The site on the tRNA threonylcarbamoyladenosine biosynthesis protein TsaE posed a mixed chemical problem: a binder had to cover exposed strands bearing aliphatic and aromatic side chains while accommodating the charged, mostly acidic residues around them. All structures and binding outcomes described here came from computation, and none was measured experimentally.

Target sequence: MAEQVKHAFFLADEEDTLAIGRAYAQCLKAPLVIFLEGDLGAGKTTFVRGVLQGLGASDIVVSPTYTLVEEYSTDDFVIHHLDLYRLTKPQDLEGLGFRDRVGQESVVFIEWPERAQSHLPEPDHRIQLSYRDEGRTLLIFSEGNSELDIVLR

Starting minibinder, 91 residues: EVDLEKFSPEAVKDMGAKELIKKMLKTLDELEKEEKNEKKKKEIRKLKKVLKEFKKESKDGNSIFVGGEILTVENILDLFKFNIERIEAIQ

A model of the two together, with the target as the first chain:
């Protein structure tokens, strides 16, 4: 896998994170597995909220920290949002129906993938959010020949 | 106000990442000096600060590390363009 930084952003506030999420949504097509990496409060869930806004599904966005999984239907595919922070054993992924969620009409966002690393497929994209003094950086990694082209609105 | 053609791939093709950041910081210094909108000035200062942090994290003179990852010149150009466009759209 020839993974490289495809895009880098400096996000000064929460609205910037939402905006990048909305723009990223326009590049989505099923199937995709996306890892969201970063410390607690770095904006991983906010990014997913932006993605859902970009797909017109902003009515109800529920953090999956306690439920571990939330599911959202869109016109083109199903979004699965997993938060593995509270996953006690990597083997418990199967109890969440993980294999059924990774399929031909699904886009899967996984927060805290390191909690189950050996039990997850290779991601198509990896998104890393990191704190800076005045905001955050967001890096998007993909395969070197990927055609991920983010256009801001 | 910023002439982004000065930061086209052709304009910067022979620059390393650290040299590019120095050019960006000089441009932002001039932009800040002439800007009258205090909200825009504040955002210019934030962008300058993060670019200074990137330059400081450079270890070998031409490699820029962010979060333990090496950024390309193209990555840095995209980051700059995004934030310039955001700043120019304020108010």
């Amino acid at each position: 896998m020839a993974e490289q930084v495809k895009h880098a952003f400096f996000l000064a506030d929460e609205e910037d994170t939402l905006a990048i999420g909305r723009a990223y949504a326009q590049c989505l097509k099923a199937p995709l597995v996306i890892f969201l990496e970063g410390d607690l409060g770095a904006g991983k869930t906010t990014f997913v909220r932006g993605v859902l806004q970009g797909l017109g599904a902003s009515d109800i966005v529920v953090s999956p920290t306690y439920t571990l999984v939330e599911e959202y239907s869109t016109d083109d595919f199903v979004i699965h949002h997993l938060d593995l922070y509270r996953l006690t054993k990597p083997q418990d992924l199967e109890g969440l129906g993980f294999r059924d969620r990774v399929g031909q009409e699904s886009v899967v966002f996984i927060e805290w993938p390191e909690r189950a690393q050996s039990h997850l497929p290779e991601p198509d994209h990896r998104i890393q959010l990191s704190y800076r003094d005045e905001g955050r950086t967001l890096l998007i990694f993909s395969e070197g020949n990927s055609e991920l082209d983010i256009v801001l609105r | 106000e910023v002439d982004l053609e000065k930061f086209s791939p052709e304009a910067v093709k022979d620059m390393g990442a650290k040299e590019l950041i120095k050019k960006m910081l000089k441009t932002l210094d001039e932009l800040e000096k002439e800007e009258k909108n205090e909200k825009k000035k504040k955002e210019i200062r934030k962008l300058k600060k993060v670019l200074k942090e990137f330059k400081k994290e450079s270890k070998d003179g031409n490699s820029i590390f962010v979060g333990g990852e090496i950024l390309t010149v193209e990555n840095i150009l995209d980051l700059f363009k995004f934030n310039i466009e955001r700043i120019e759209a304020i108010q």

In the starting model, binder helix 3 lay along the target strand carrying A8, F9 and F10, and reached D16 and I20 in a target helix. Binder helix 2 faced target F10, R132, D133 and E134, while a binder loop covered target V5, T137, L139 and F141. Every mutation was made in the binder and compared with the baseline, the best design up to that point.

In step 1, K52R was expected to reduce affinity. Binder K52, in helix 2, had made no persistent contact with the target, and the variant could not be placed reliably. The contacts did not explain this cost from a charge-preserving change.

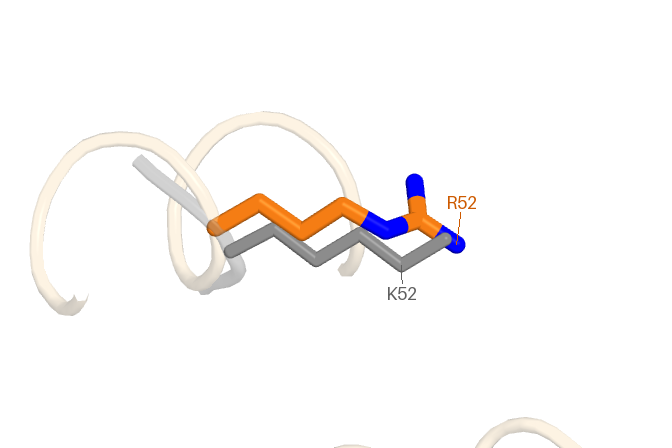
Binder K52R, with no target residue near enough to draw; close-ups show old side chains in gray, new ones in orange and target residues in blue. The close-ups each come from a single predicted structure, whose polar contacts are dashed; the text goes by what most predictions agree on, which may be fewer bonds.

Step 2 combined V50F, I70E and D78Q, which together were predicted to enhance affinity and became the baseline. In helix 2, the larger F50 kept valine's contact with target F10 and extended to R132. In helix 3, D78 had only grazed target K6, H7 and A8, whereas the longer, neutral Q78 rested against F9. Loop position 70 remained marginal to target V5. Better surface coverage was a plausible cause, but no single mutation could be credited.

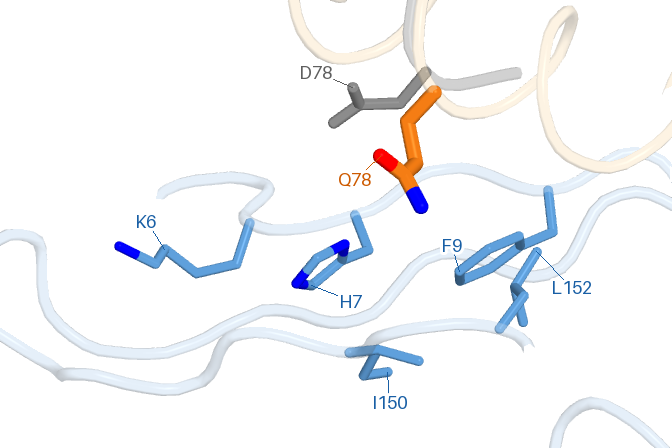
D78Q with target K6, H7, F9, I150 and L152.

Expected affinity was essentially unchanged by K49R in step 3, and the baseline stood. Both side chains formed a salt bridge from helix 2 to target E134, suggesting that either cation served at this position.

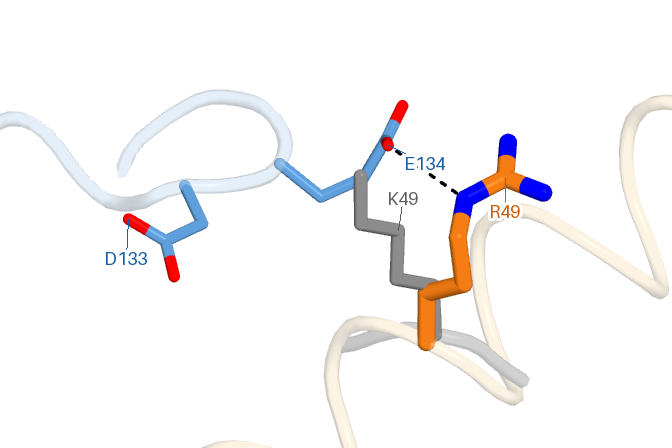
K49R with target D133 and E134.

Step 4 introduced L79W, for which a large reduction in affinity was expected. Binder L79 sat in helix 3 against target A8, F9 and F10, and the tryptophan variant had no dependable binding geometry. The indole was probably too bulky for the space between helix and strand.

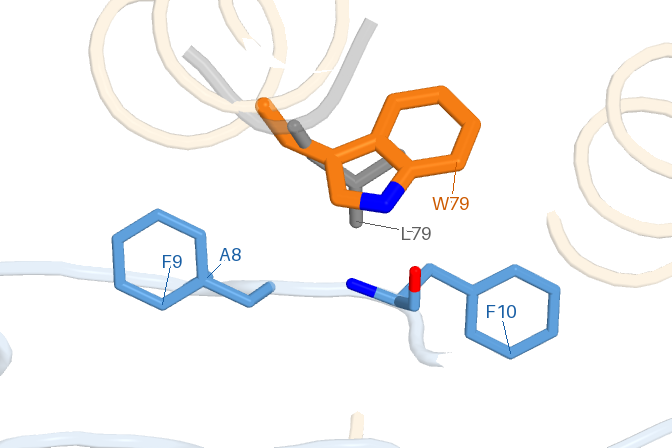
L79W with target A8, F9 and F10.

The pairing of E69T and L79F in step 5 was expected to reduce affinity sharply. It shortened a loop residue that had touched target F141 and put a rigid ring in place of the leucine on the strand. No reliable complex emerged. Crowding at position 79 would agree with step 4, although E69T may have contributed.

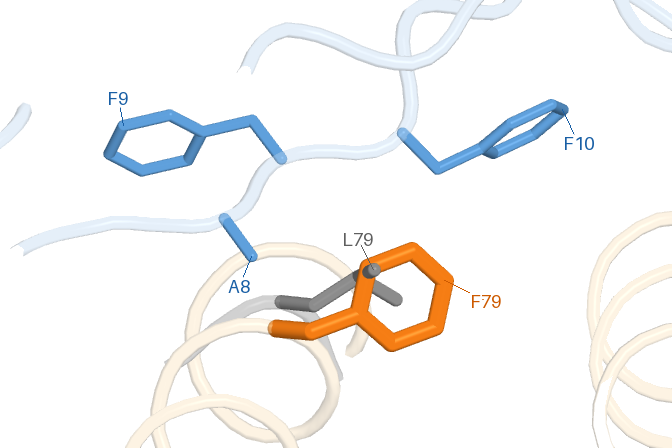
L79F with target A8, F9 and F10.

With L79R, step 6 produced a steep fall in predicted affinity. The binder's placement was again uncertain. Arginine would have brought a long, charged side chain onto the nonpolar A8–F10 patch, where the cost of shedding water was unlikely to be repaid.

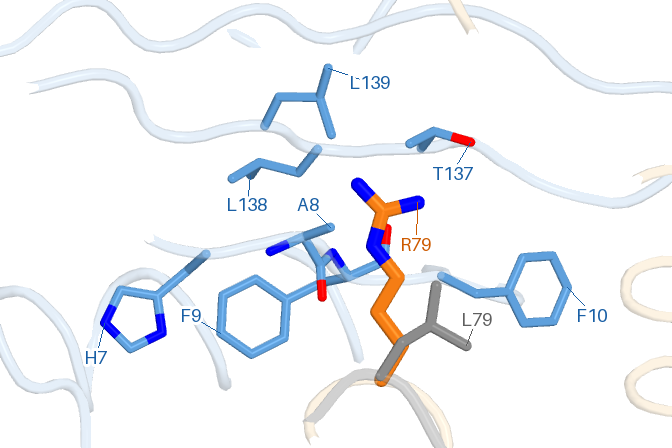
L79R, overlaid on the earlier pose, with target residues including A8, F9 and F10.

In step 7, L47I, F82A and R86D were jointly expected to reduce affinity greatly. In the baseline, binder L47 touched target F10, F82 lay against F9, I20 and L152, and R86 formed a salt bridge with D16. The variant yielded no trustworthy pose. Removing the ring and setting a carboxylate beside D16 were both plausible liabilities, but their effects were not separated.

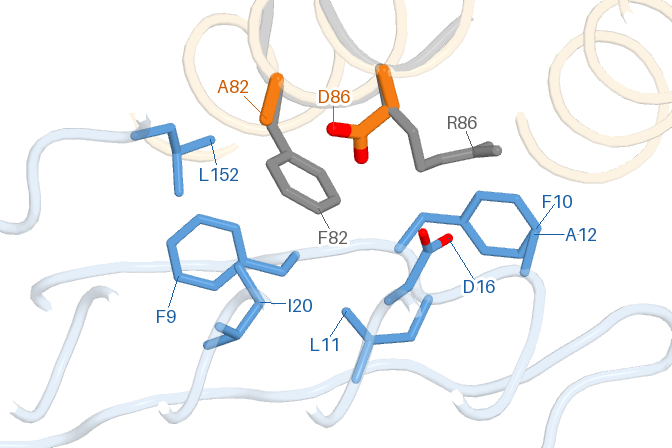
F82A and R86D, overlaid on the earlier pose, with target residues including F9, D16, I20 and L152.

Step 8, L71V, lowered the expected affinity. The loop leucine had packed against target V5 and A8, while valine only brushed A8 and L139. Binder N75 gained contact with A8 but lost its hydrogen bond to the V5 backbone. The shorter side chain apparently lacked the reach to cover this patch.

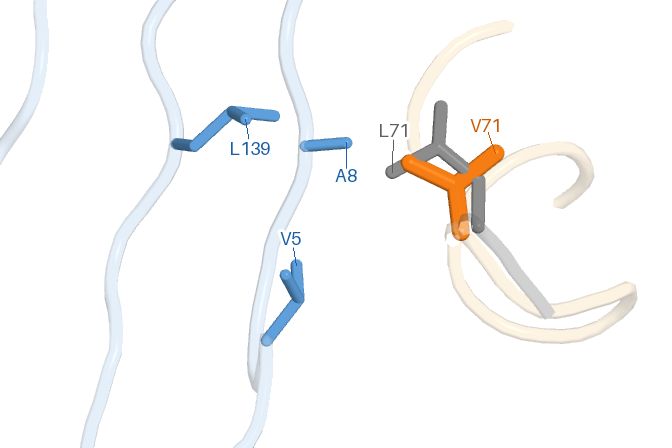
L71V with target V5, A8 and L139.

A reduction in affinity was predicted for L79A with F82D in step 9. Both residues had supplied nonpolar contact around target F9, and the variant could not be positioned with confidence. Alanine probably left a gap and aspartate put charge against a hydrophobic surface, though either could have dominated.

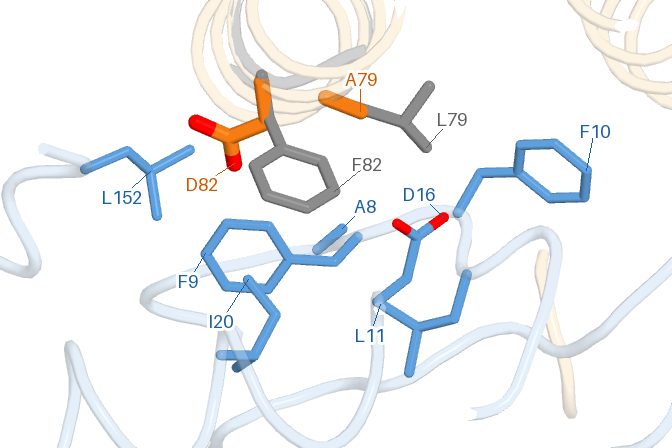
L79A and F82D, overlaid on the earlier pose, with target residues including A8, F9, F10 and I20.

Step 10 brought together E53K, F82H and N83D, and expected affinity dropped substantially. No credible pose was obtained. E53K removed a like-charge approach to target D133, but placed a cation near R132. Histidine made the ring at position 82 more polar, and aspartate lacked the amide donor with which N83 had probably hydrogen-bonded to the target F10 backbone. The loss could not be assigned among them.

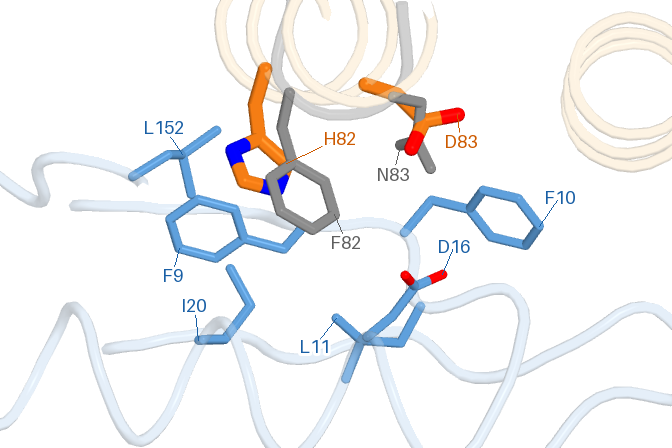
F82H and N83D with target residues including F9, F10, I20 and L152.

In step 11, R86N was expected to enhance affinity and was carried forward. A hydrogen bond from helix 3 to target D16 replaced the salt bridge. Binder K46 also gained contact with target F10 and E134 and a hydrogen bond to the A12 backbone, while L47 left F10. The compact amide may have allowed helix 2 to settle more favorably.

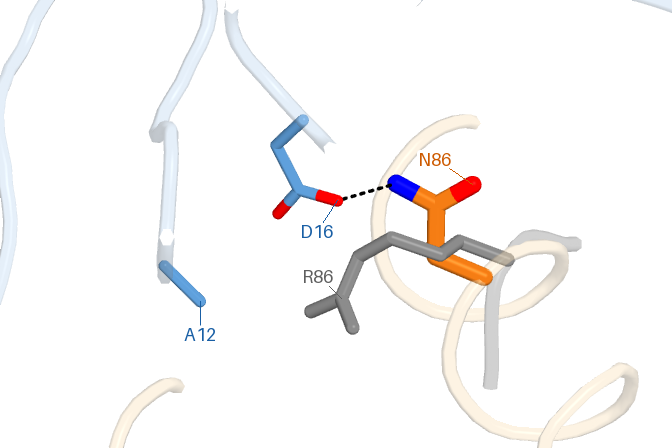
R86N with target A12 and D16.

L79I and E85R, in step 12, were predicted to enhance affinity further and formed the new baseline. Isoleucine retained target A8 and F9, though not F10, while preserving leucine's size and aliphatic character. E85 had barely reached target L152 and R153, whereas R85 made a backbone hydrogen bond with R153. Elsewhere, binder Q78 gained a hydrogen bond to the target A8 backbone and E53 a salt bridge with R132. Neither mutation was tested alone.

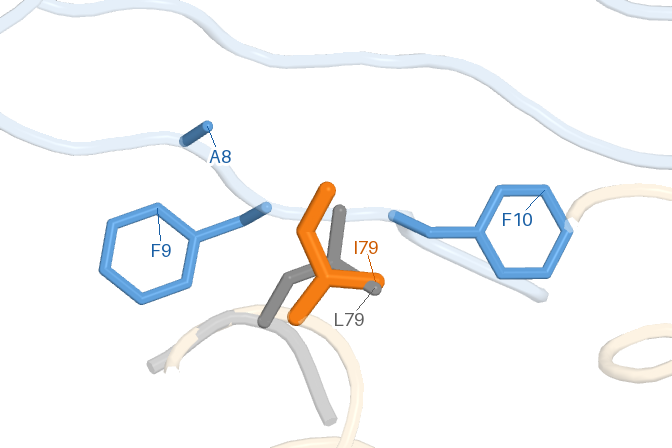
L79I with target A8, F9 and F10.

Step 13 applied N86R, which was expected to reduce affinity markedly. The salt bridge to target D16 returned in place of the hydrogen bond, and binder K46 lost contact with F10. This mirrored step 11 and suggested that fit mattered more than charge pairing here, although the contacts hardly explained the size of the effect.

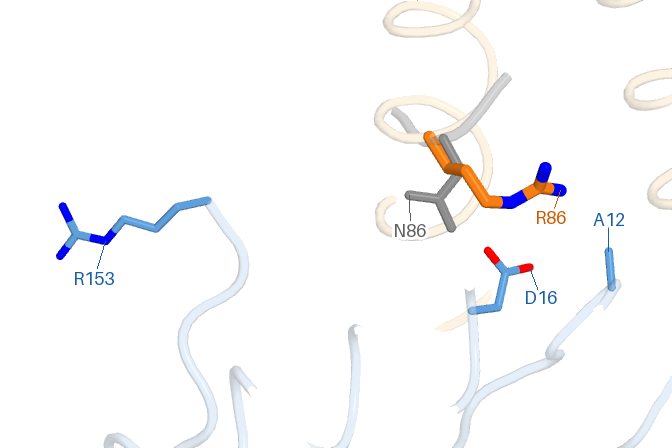
N86R with target A12, D16 and R153.

For F82I in step 14, the expected loss of affinity was large. Binder F82 had spanned target F9, L11, D16, I20 and L152, and the isoleucine variant had no well-defined placement. Because the replacement was also nonpolar, the size and flat shape of the ring appeared to matter as well as its hydrophobicity.

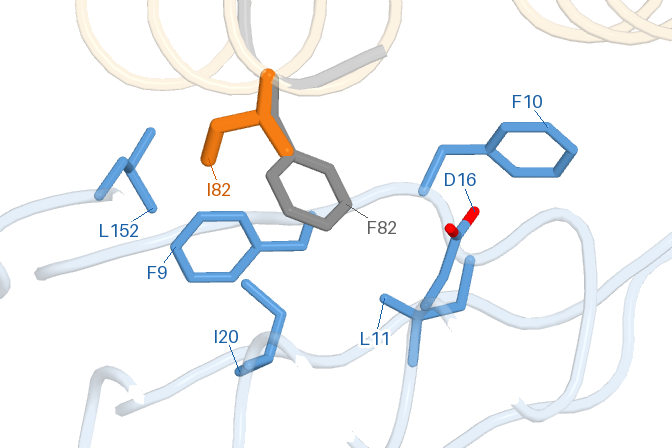
F82I, overlaid on the earlier pose, with target residues including F9, L11, I20 and L152.

Step 15 combined E69M, L71F and F82S, and was predicted to reduce affinity severely. The binder shifted on the target. Position 69 moved from target L139 to F141, position 71 kept V5 but exchanged A8 for L139, and S82 merely skimmed H7. Loss of the ring at position 82 was a likely contributor, given step 14, but was not isolated.

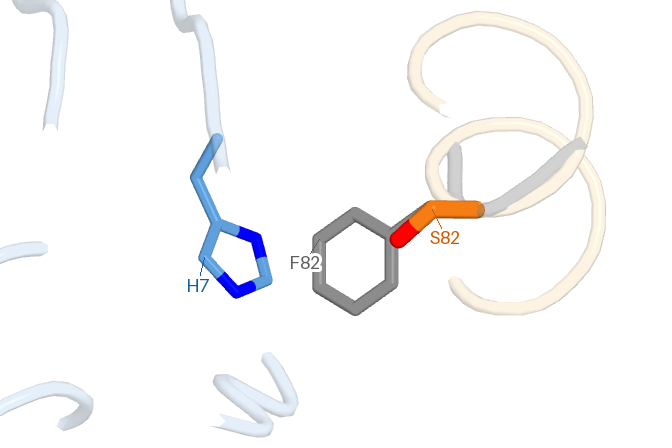
F82S near target H7, with the previous binder overlaid on the new pose.

In step 16, E43K was expected to enhance affinity and was retained. The helix 2 glutamate had lain near the like-charged target D13. Lysine instead packed against A12 and formed salt bridges with D13 and D16. Turning repulsion into attraction probably accounted for the gain, despite binder N75 losing its contacts with target V5.

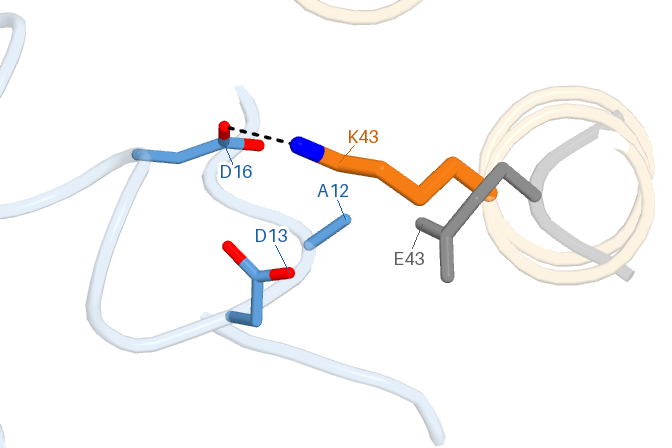
E43K with target A12, D13 and D16.

This design was the best overall, with a confidently modelled interface and much higher expected affinity than the start. It carried E43K, V50F, I70E, D78Q, L79I, E85R and R86N.

Final sequence: EVDLEKFSPEAVKDMGAKELIKKMLKTLDELEKEEKNEKKKKKIRKLKKFLKEFKKESKDGNSIFVGGEELTVENILQIFKFNIRNIEAIQ

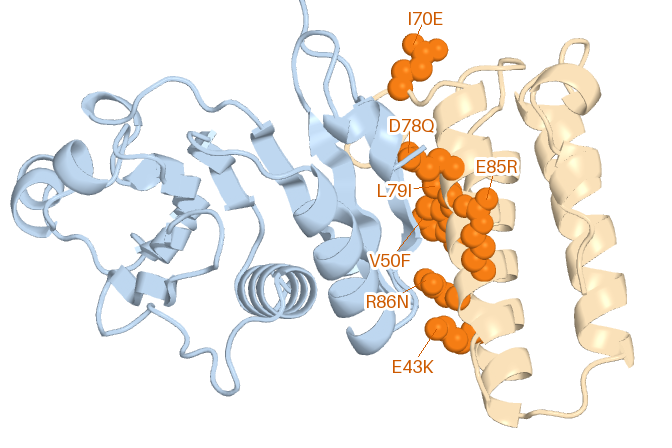
The final complex, with the target in pale blue, the binder in pale orange and side chains differing from the start as orange spheres.

Overall, the predictions favored a closely fitted nonpolar center on the target's A8–F10 strand: phenylalanine at binder position 82 against F9, L11 and I20, isoleucine or leucine at 79, and leucine at 71 over V5 and A8. The favored design also placed F50 across target F10 and R132 and used the amides of N75, Q78 and N83 to bond to the strand backbone, although these were not tested individually. At the acidic rim, the predictions favored lysine at 43 for target D13 and D16, either lysine or arginine at 49 for E134, and asparagine at 86 for D16. They disfavored bulky or charged residues at 79, every tested replacement of F82, valine at 71, an acid at 43, and arginine at 52 or 86, even though the latter could form a salt bridge.